Designing a minibinder against a SEC-C motif-containing protein

How can a small protein cover a surface where oily and aromatic side chains lie among charged and polar ones? It has to shelter the former from water without leaving the latter short of partners. That is the problem posed by this site on the SEC-C motif-containing protein of Desulfuromonas thiophila.

Target sequence: MSLKQLLHLTPAGLIEARLQAVTAGRFGLIYDSYHPQSAFRQQFPLRKDYLRFAAAAALRQCRLLDYQLVQQWHRADHAEVLFWLRLQAPPRPVDAWLELAELDRTAHGWRYRCGYRLSWPEPPAPDTVDPERLRLEGLCF

Starting minibinder, 91 residues: SKEEANKFLEKLLNASDEEFIKILEKDPEEVARKMLQGDKKLAAKAFYRVLRVIFFYYLSSSSKESQEKGEYLWSTIFEIFGKRYFPVASN

The two are predicted to dock like this:
Amino acid sequence: MSLKQLLHLTPAGLIEARLQAVTAGRFGLIYDSYHPQSAFRQQFPLRKDYLRFAAAAALRQCRLLDYQLVQQWHRADHAEVLFWLRLQAPPRPVDAWLELAELDRTAHGWRYRCGYRLSWPEPPAPDTVDPERLRLEGLCF
Amino acid sequence: SKEEANKFLEKLLNASDEEFIKILEKDPEEVARKMLQGDKKLAAKAFYRVLRVIFFYYLSSSSKESQEKGEYLWSTIFEIFGKRYFPVASN
Repeated sequence: MSLKQLLHLTPAGLIEARLQAVTAGRFGLIYDSYHPQSAFRQQFPLRKDYLRFAAAAALRQCRLLDYQLVQQWHRADHAEVLFWLRLQAPPRPVDAWLELAELDRTAHGWRYRCGYRLSWPEPPAPDTVDPERLRLEGLCF
Repeated sequence: SKEEANKFLEKLLNASDEEFIKILEKDPEEVARKMLQGDKKLAAKAFYRVLRVIFFYYLSSSSKESQEKGEYLWSTIFEIFGKRYFPVASN
């Protein structure tokens, strides 16, 4: 169900699909959404190994509570999506993050290349965050 | 320095799994600190390799001793590098 579902998604649509897949435990969709040349795919070259890892690690109860698409940029076959998310991992406090995702277009649609995350308690308004701050200060994954 | 961290991470990423494990077991805090200091895309590659190695060589073992070692290595890397930044992928 994952490759056909991904084919027609916009960059923002791919981000939303990834976020919903985390909550739904659809780790195949998460794996397939990564660009084949991403750091993630280089370290999990076999889909089945990631699925076994994800099922065992589950997945420690991270639940998506909320998210907001803040801003996005497109240029040819490259896109960037700035989005905010709020996660709960009981018994830990609720955590909120701002992420700048970088995506590249492939023959099979847009794919997630990497993201840069910073702790960010409240969703920012558009045009109030310099994406270079995320690239410089954020944790890349 | 960032250049020193990048050289460390590149050597680490070019190592075999056996050599990677030796480096990780010797000083997991140093590995985590180098990942924080280095280029973020190299650090992401190293972090994913740490996850794979800990899972497949330690946590999936039937040996309680190996599982306990893996939990120690994971918690050390996670507390320094991963916890704040990978809540979805954490473990």

All structures and outcomes here are computed predictions, and none has been tested by experiment. Each variant is made from the reference, the best design so far, and compared with it. The starting design cannot be placed reliably on the target, so its contacts are unknown.

1. What happens when binder Phe55, in helix 4, changes to Met? The edit is predicted to be damaging and is dropped. A flexible chain replaces a flat ring, but neither design docks convincingly, so contacts cannot explain the result.

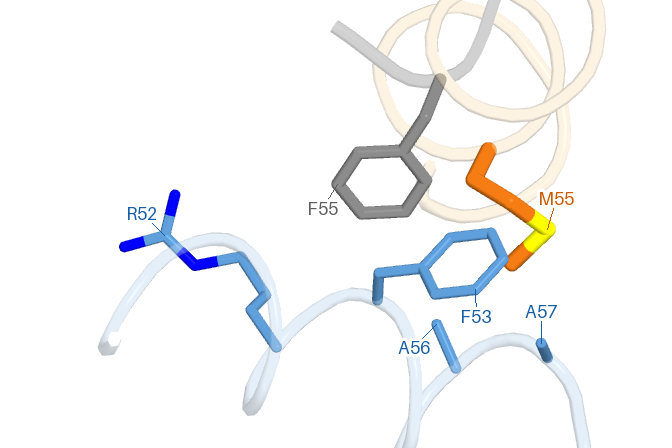
Binder Phe55 to Met, with the old side chain gray, the new one orange and target Arg52, Phe53, Ala56 and Ala57 blue. Throughout, dashed lines are the polar contacts of just the one model drawn; the description keeps to bonds found in a majority of the models.

2. How does the binder fare with Tyr48 to Asp in helix 4 and Phe81 to Leu in a loop? Predicted affinity falls, and the reference stands. Placement remains uncertain, and with two rings removed together, neither edit can take the blame alone.

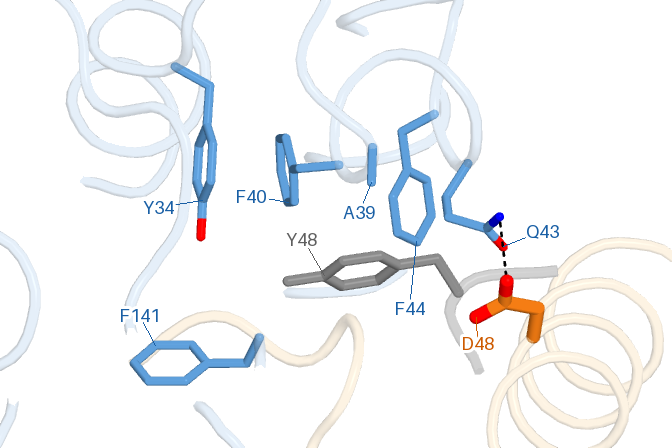
Binder Tyr48 to Asp, with target Tyr34, Ala39, Phe40, Gln43, Phe44 and Phe141.

3. What if binder Phe55 changes to Glu? This is expected to reduce affinity and is set aside. No clear binding mode emerges, though the setbacks with both Met and Glu suggest that the ring is useful.

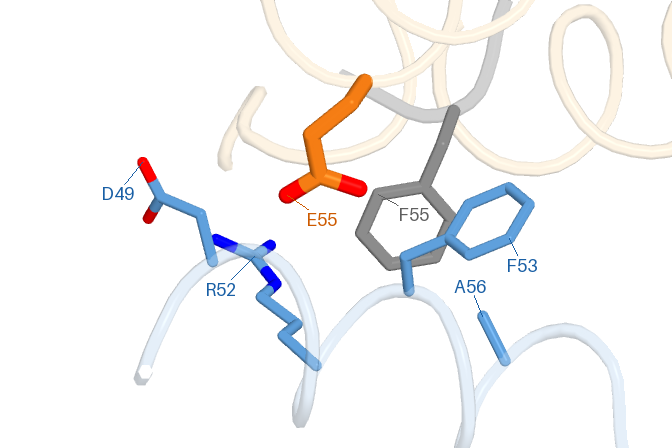
Binder Phe55 to Glu, with target Asp49, Arg52, Phe53 and Ala56.

4. What does Leu51 to Glu do in the binder's helix 4? It is predicted to weaken binding, so Leu stays. A charge may be unwelcome in place of a hydrocarbon, but without a trustworthy complex that is a guess.

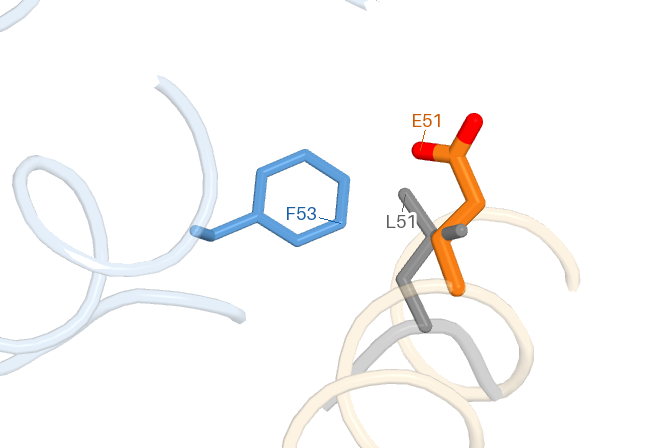
Binder Leu51 to Glu, with target Phe53.

5. How about Arg52 to Val in the same binder helix? Predicted affinity falls, and Arg is retained. Val is short, uncharged and less suited to helices, but the unsettled docking leaves the cause open.

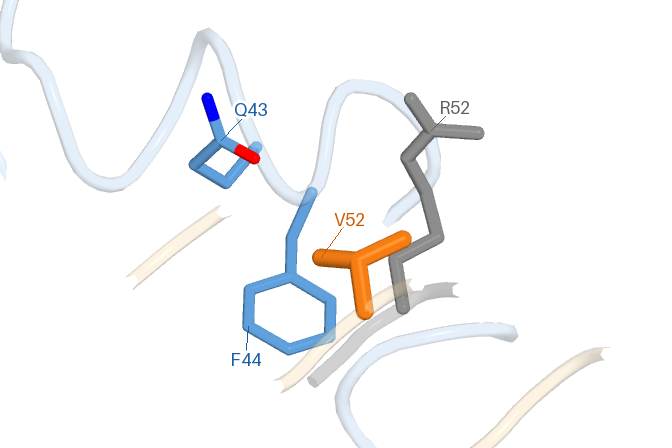
Binder Arg52 to Val, with target Gln43 and Phe44.

6. What comes of binder Phe56 to Tyr, also in helix 4? Adding this hydroxyl is predicted to be damaging, and the reference is unchanged. There is still no dependable interface from which to read a reason.

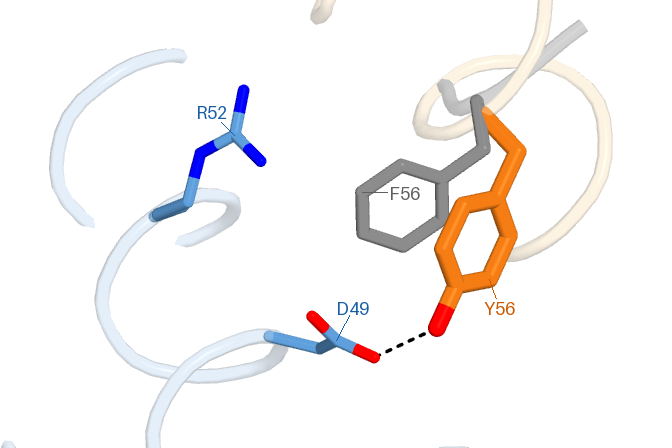
Binder Phe56 to Tyr, with target Asp49 and Arg52.

7. What if binder Arg49 to Ser, in helix 4, accompanies Asn91 to Asp at the chain's end? The pair is expected to reduce affinity and is discarded. Both edits make the binder more negative, but its position stays unresolved and their effects cannot be separated.

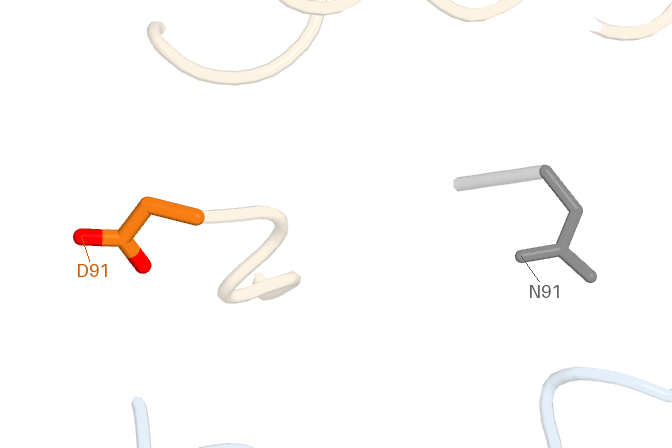
Binder Asn91 to Asp, with the old binder overlaid on the new pose and no target residue near enough to draw.

8. How do Ala44 to Asp and Arg52 to Lys work together in the binder's helix 4? They are predicted to weaken binding, and the starting design remains the reference. Asp is the bigger chemical change, though no reliable contacts tie the loss to it.

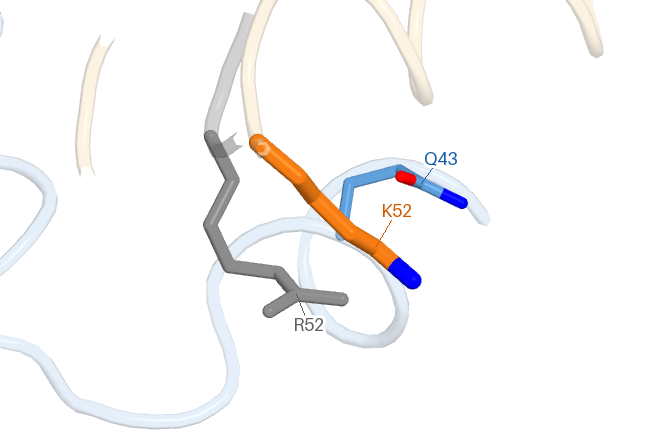
Binder Arg52 to Lys, with target Gln43.

9. What follows from binder Ser90 to Phe in helix 6? Predicted affinity rises, and this variant becomes the reference. The binder now takes a well-defined position, with Phe90 grazing target Tyr50 and Phe53. A ring plausibly suits these aromatic neighbors better than a small hydroxyl does, although such light contact may not explain the whole gain.

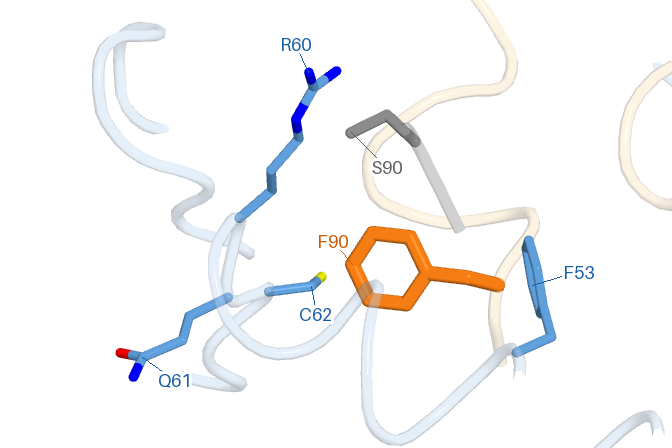
Binder Ser90 to Phe, with the old binder overlaid on the new pose beside target Phe53, Arg60, Gln61 and Cys62.

10. Binder Phe56 now rests against target Asp49 and Arg52, so what does Phe56 to Trp do? The edit is predicted to be damaging and is not kept. The binder's placement becomes uncertain again. Since Tyr also fares worse, this position may have little room for anything larger or more polar than Phe.

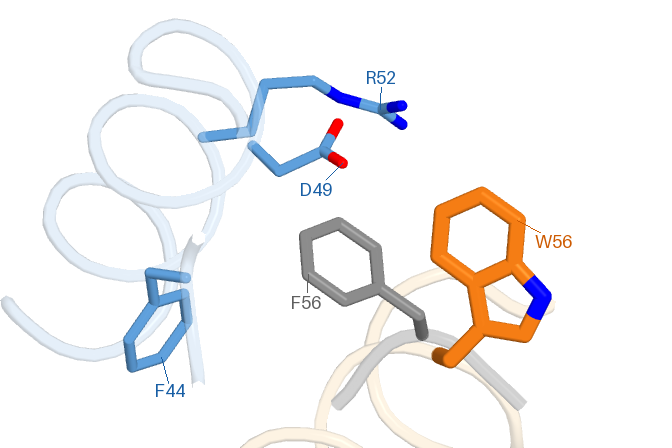
Binder Phe56 to Trp, with target Phe44, Asp49 and Arg52.

11. What about binder Phe78 to Tyr in helix 5, where the ring lies against target Arg92? Predicted affinity falls, so Phe stays. The variant has no clear docking position. Its hydroxyl may be costly to bury, either against the target or within the binder.

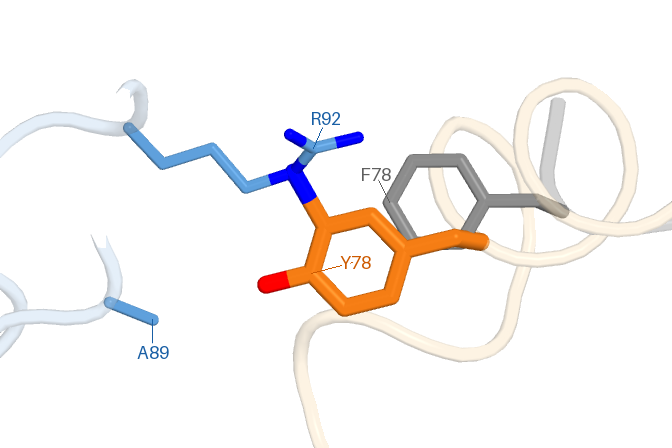
Binder Phe78 to Tyr, with target Ala89 and Arg92.

12. What is the effect of binder Lys40 to Ala in helix 4? The lysine lies against target Tyr116 and Gly138 and hydrogen bonds to the Gly138 backbone. Trimming it is expected to reduce affinity sharply, and the reference stands. The defined binding mode disappears, probably because a methyl group supplies neither the reach nor the hydrogen bond.

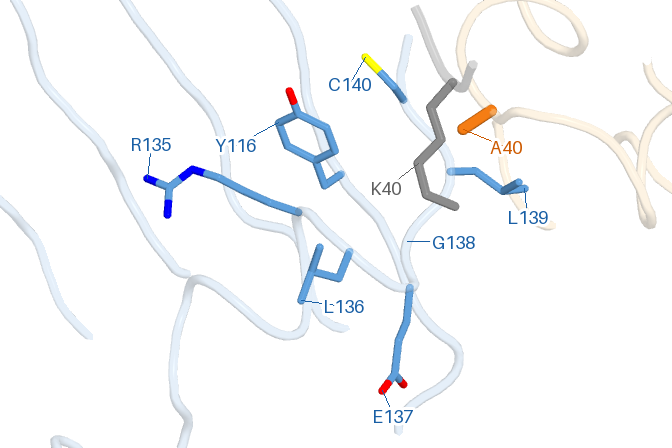
Binder Lys40 to Ala, with target Tyr116 and Arg135 through Cys140.

13. What happens with binder Tyr48 to Glu plus Asn91 to Arg? Tyr48 nestles among target Ala39, Phe40, Gln43 and Phe141, while Asn91 touches target Val22 and hydrogen bonds through its backbone to target Tyr34. The pair is predicted to be severely damaging and is dropped. No reliable placement survives. A carboxylate in a largely nonpolar patch is a plausible cause, but Arg91 may contribute too.

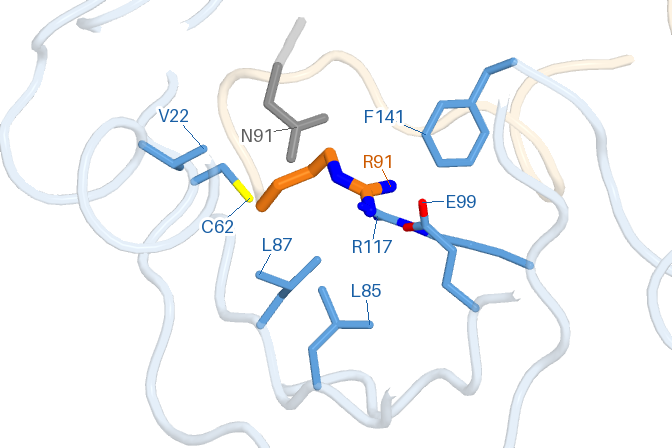
Binder Asn91 to Arg, with the variant overlaid on the earlier pose among target residues including Val22, Leu87, Glu99 and Arg117.

14. How does binder helix 4 respond to Lys41 to Leu with Arg52 to Lys? Lys41 brushes target Glu102, Cys114, Tyr116 and Cys140, and binder Arg52 leans on target Phe44. The edits are predicted to be tolerated, with no clear gain, so the reference stays. Leu41 grazes only Cys140, while Lys52 keeps the Phe44 contact and hydrogen bonds to the backbone of target Gln43. Binder Lys40 and Arg49 lose their packing against target Gly138 and Gln43, respectively, so gains and losses may cancel.

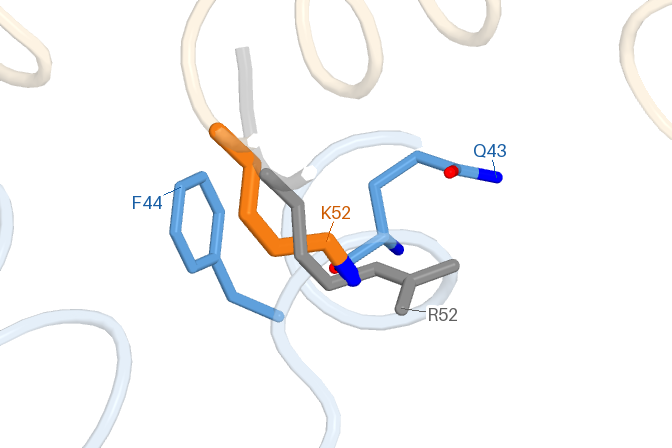
Binder Arg52 to Lys, with target Gln43 and Phe44.

15. What does binder Pro87 to Val do in helix 6, where the proline skims target Cys62, Ala89 and Arg92? It is predicted to strengthen binding greatly and is carried forward. Val87 makes only glancing contact with target Leu87, which hardly accounts for so large a gain. Replacing proline restores a backbone NH and removes a constraint, perhaps letting the helix settle better.

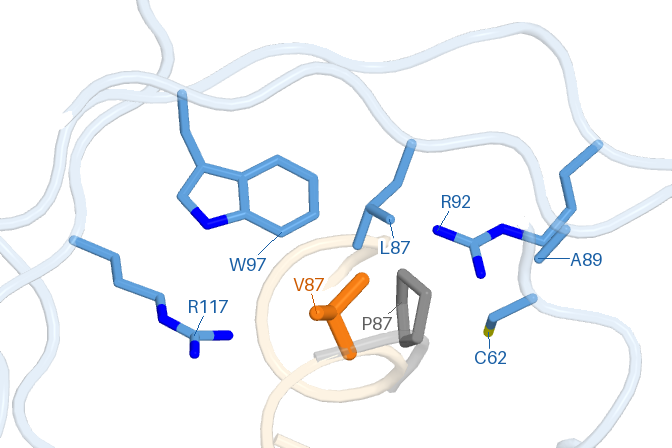
Binder Pro87 to Val, with target Cys62, Leu87, Ala89, Arg92, Trp97 and Arg117.

16. What if binder Tyr48, still against target Ala39, Phe40, Gln43 and Phe141, changes to Phe? Predicted affinity falls steeply, and Tyr is retained. Phe touches the same residues, so its own contacts do not explain the drop. Elsewhere, binder Lys40 loses its packing against target Tyr116, as does binder Phe47 against target Phe141. The hydroxyl may help seat the whole helix, and a need for both ring and hydroxyl would also fit the Asp and Glu variants.

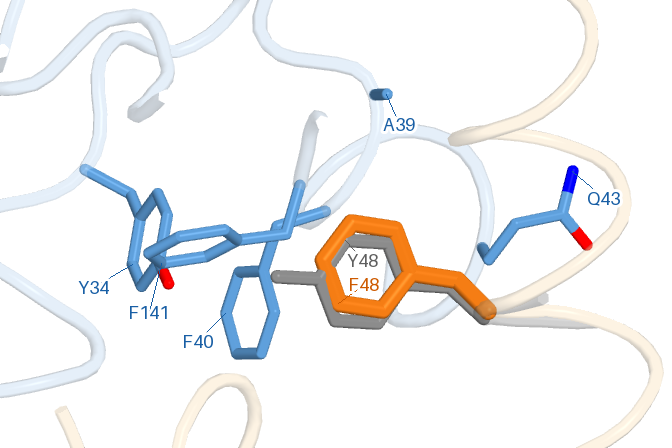
Binder Tyr48 to Phe, with target Tyr34, Ala39, Phe40, Gln43 and Phe141.

17. What comes of binder Glu79 to Asp in helix 5 with Lys83 to Gly in helix 6? Glu79 has no lasting partner on the target, and Lys83 only brushes target Asp95. Together the edits are expected to enhance affinity, and both enter the reference. Asp79 forms a salt bridge with target Arg92, while Gly83 makes no persistent contact. Binder Leu51 gains packing against target Phe44, and binder Tyr85 gains hydrogen bonds to target Arg117 and Ser119. The charge pair and a subtle backbone adjustment may both help, but neither edit is tested alone.

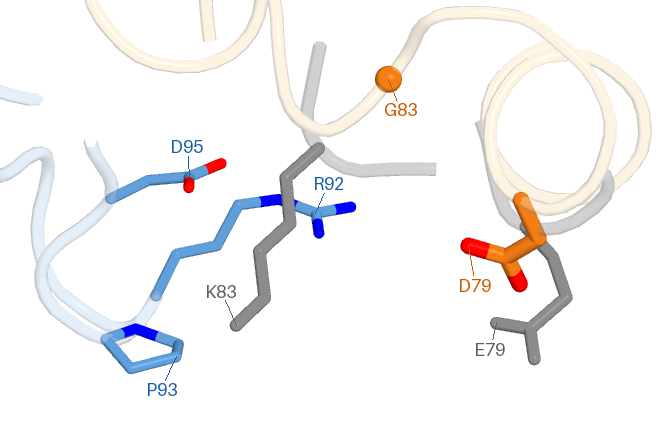
Binder Lys83 to Gly and Glu79 to Asp, with target Arg92, Pro93 and Asp95.

18. How does the binder fare with Tyr85 to Ala and Val88 to Ala in helix 6? Tyr85 lies against target Trp97, Leu118, Ser119, Leu139 and Phe141. Its backbone hydrogen bonds to target Arg117, and its hydroxyl to the Ser119 backbone. Val88 meets target Leu87. The pair is predicted to weaken binding and is not kept. Both alanines contact only target Phe141. Binder Lys40, Lys41 and Phe78 pick up contacts with target Leu136, Cys140 and Arg92, respectively, but Lys41 loses a salt bridge to target Glu102, and binder Leu51 leaves target Phe44. The smaller side chains probably cover too little surface, though their shares of the loss are unknown.

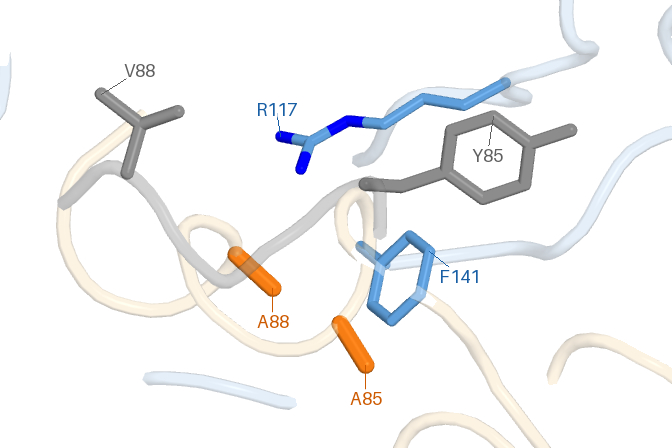
Binder Tyr85 to Ala and Val88 to Ala, with the old binder overlaid on the new pose beside target Arg117 and Phe141.

The best design is variant 17, carrying Ser90 to Phe, Pro87 to Val, Glu79 to Asp and Lys83 to Gly. Its interface is modelled with confidence, and it is predicted to bind far better than the start.

Final sequence: SKEEANKFLEKLLNASDEEFIKILEKDPEEVARKMLQGDKKLAAKAFYRVLRVIFFYYLSSSSKESQEKGEYLWSTIFDIFGGRYFVVAFN

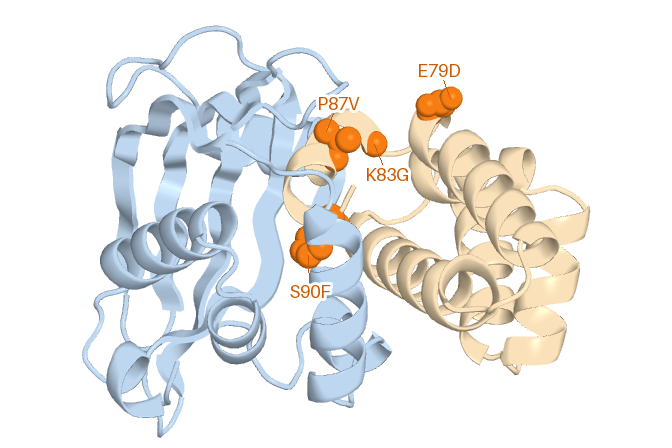
The whole final complex, with the target pale blue, the binder pale orange and side chains that differ from the start as orange spheres.

What, then, does this target want? The predictions favor broad nonpolar coverage of its aromatic residues. Binder Ala44, Phe47, Tyr48, Phe81, Tyr85 and Phe86 gather around target Phe141, while binder Leu51, Phe55 and Phe90 meet target Phe53, and binder Val88 covers target Leu87. Single edits give the clearest support for Tyr at binder position 48, a long hydrogen bond donor such as Lys at 40, Phe at 90, and Val in place of Pro at 87.

Matched charges complete the modelled interface, with binder Lys41 facing target Glu102 and binder Asp79 facing target Arg92, although neither salt bridge is isolated by a variant. Either Arg or Lys at binder position 52 can lie against target Phe44. The predictions argue against acidic residues at binder positions 48, 51 and 55, against shrinking Lys40 or the Tyr85 and Val88 pair, and against treating aromatic side chains as interchangeable at 48, 56 and 78.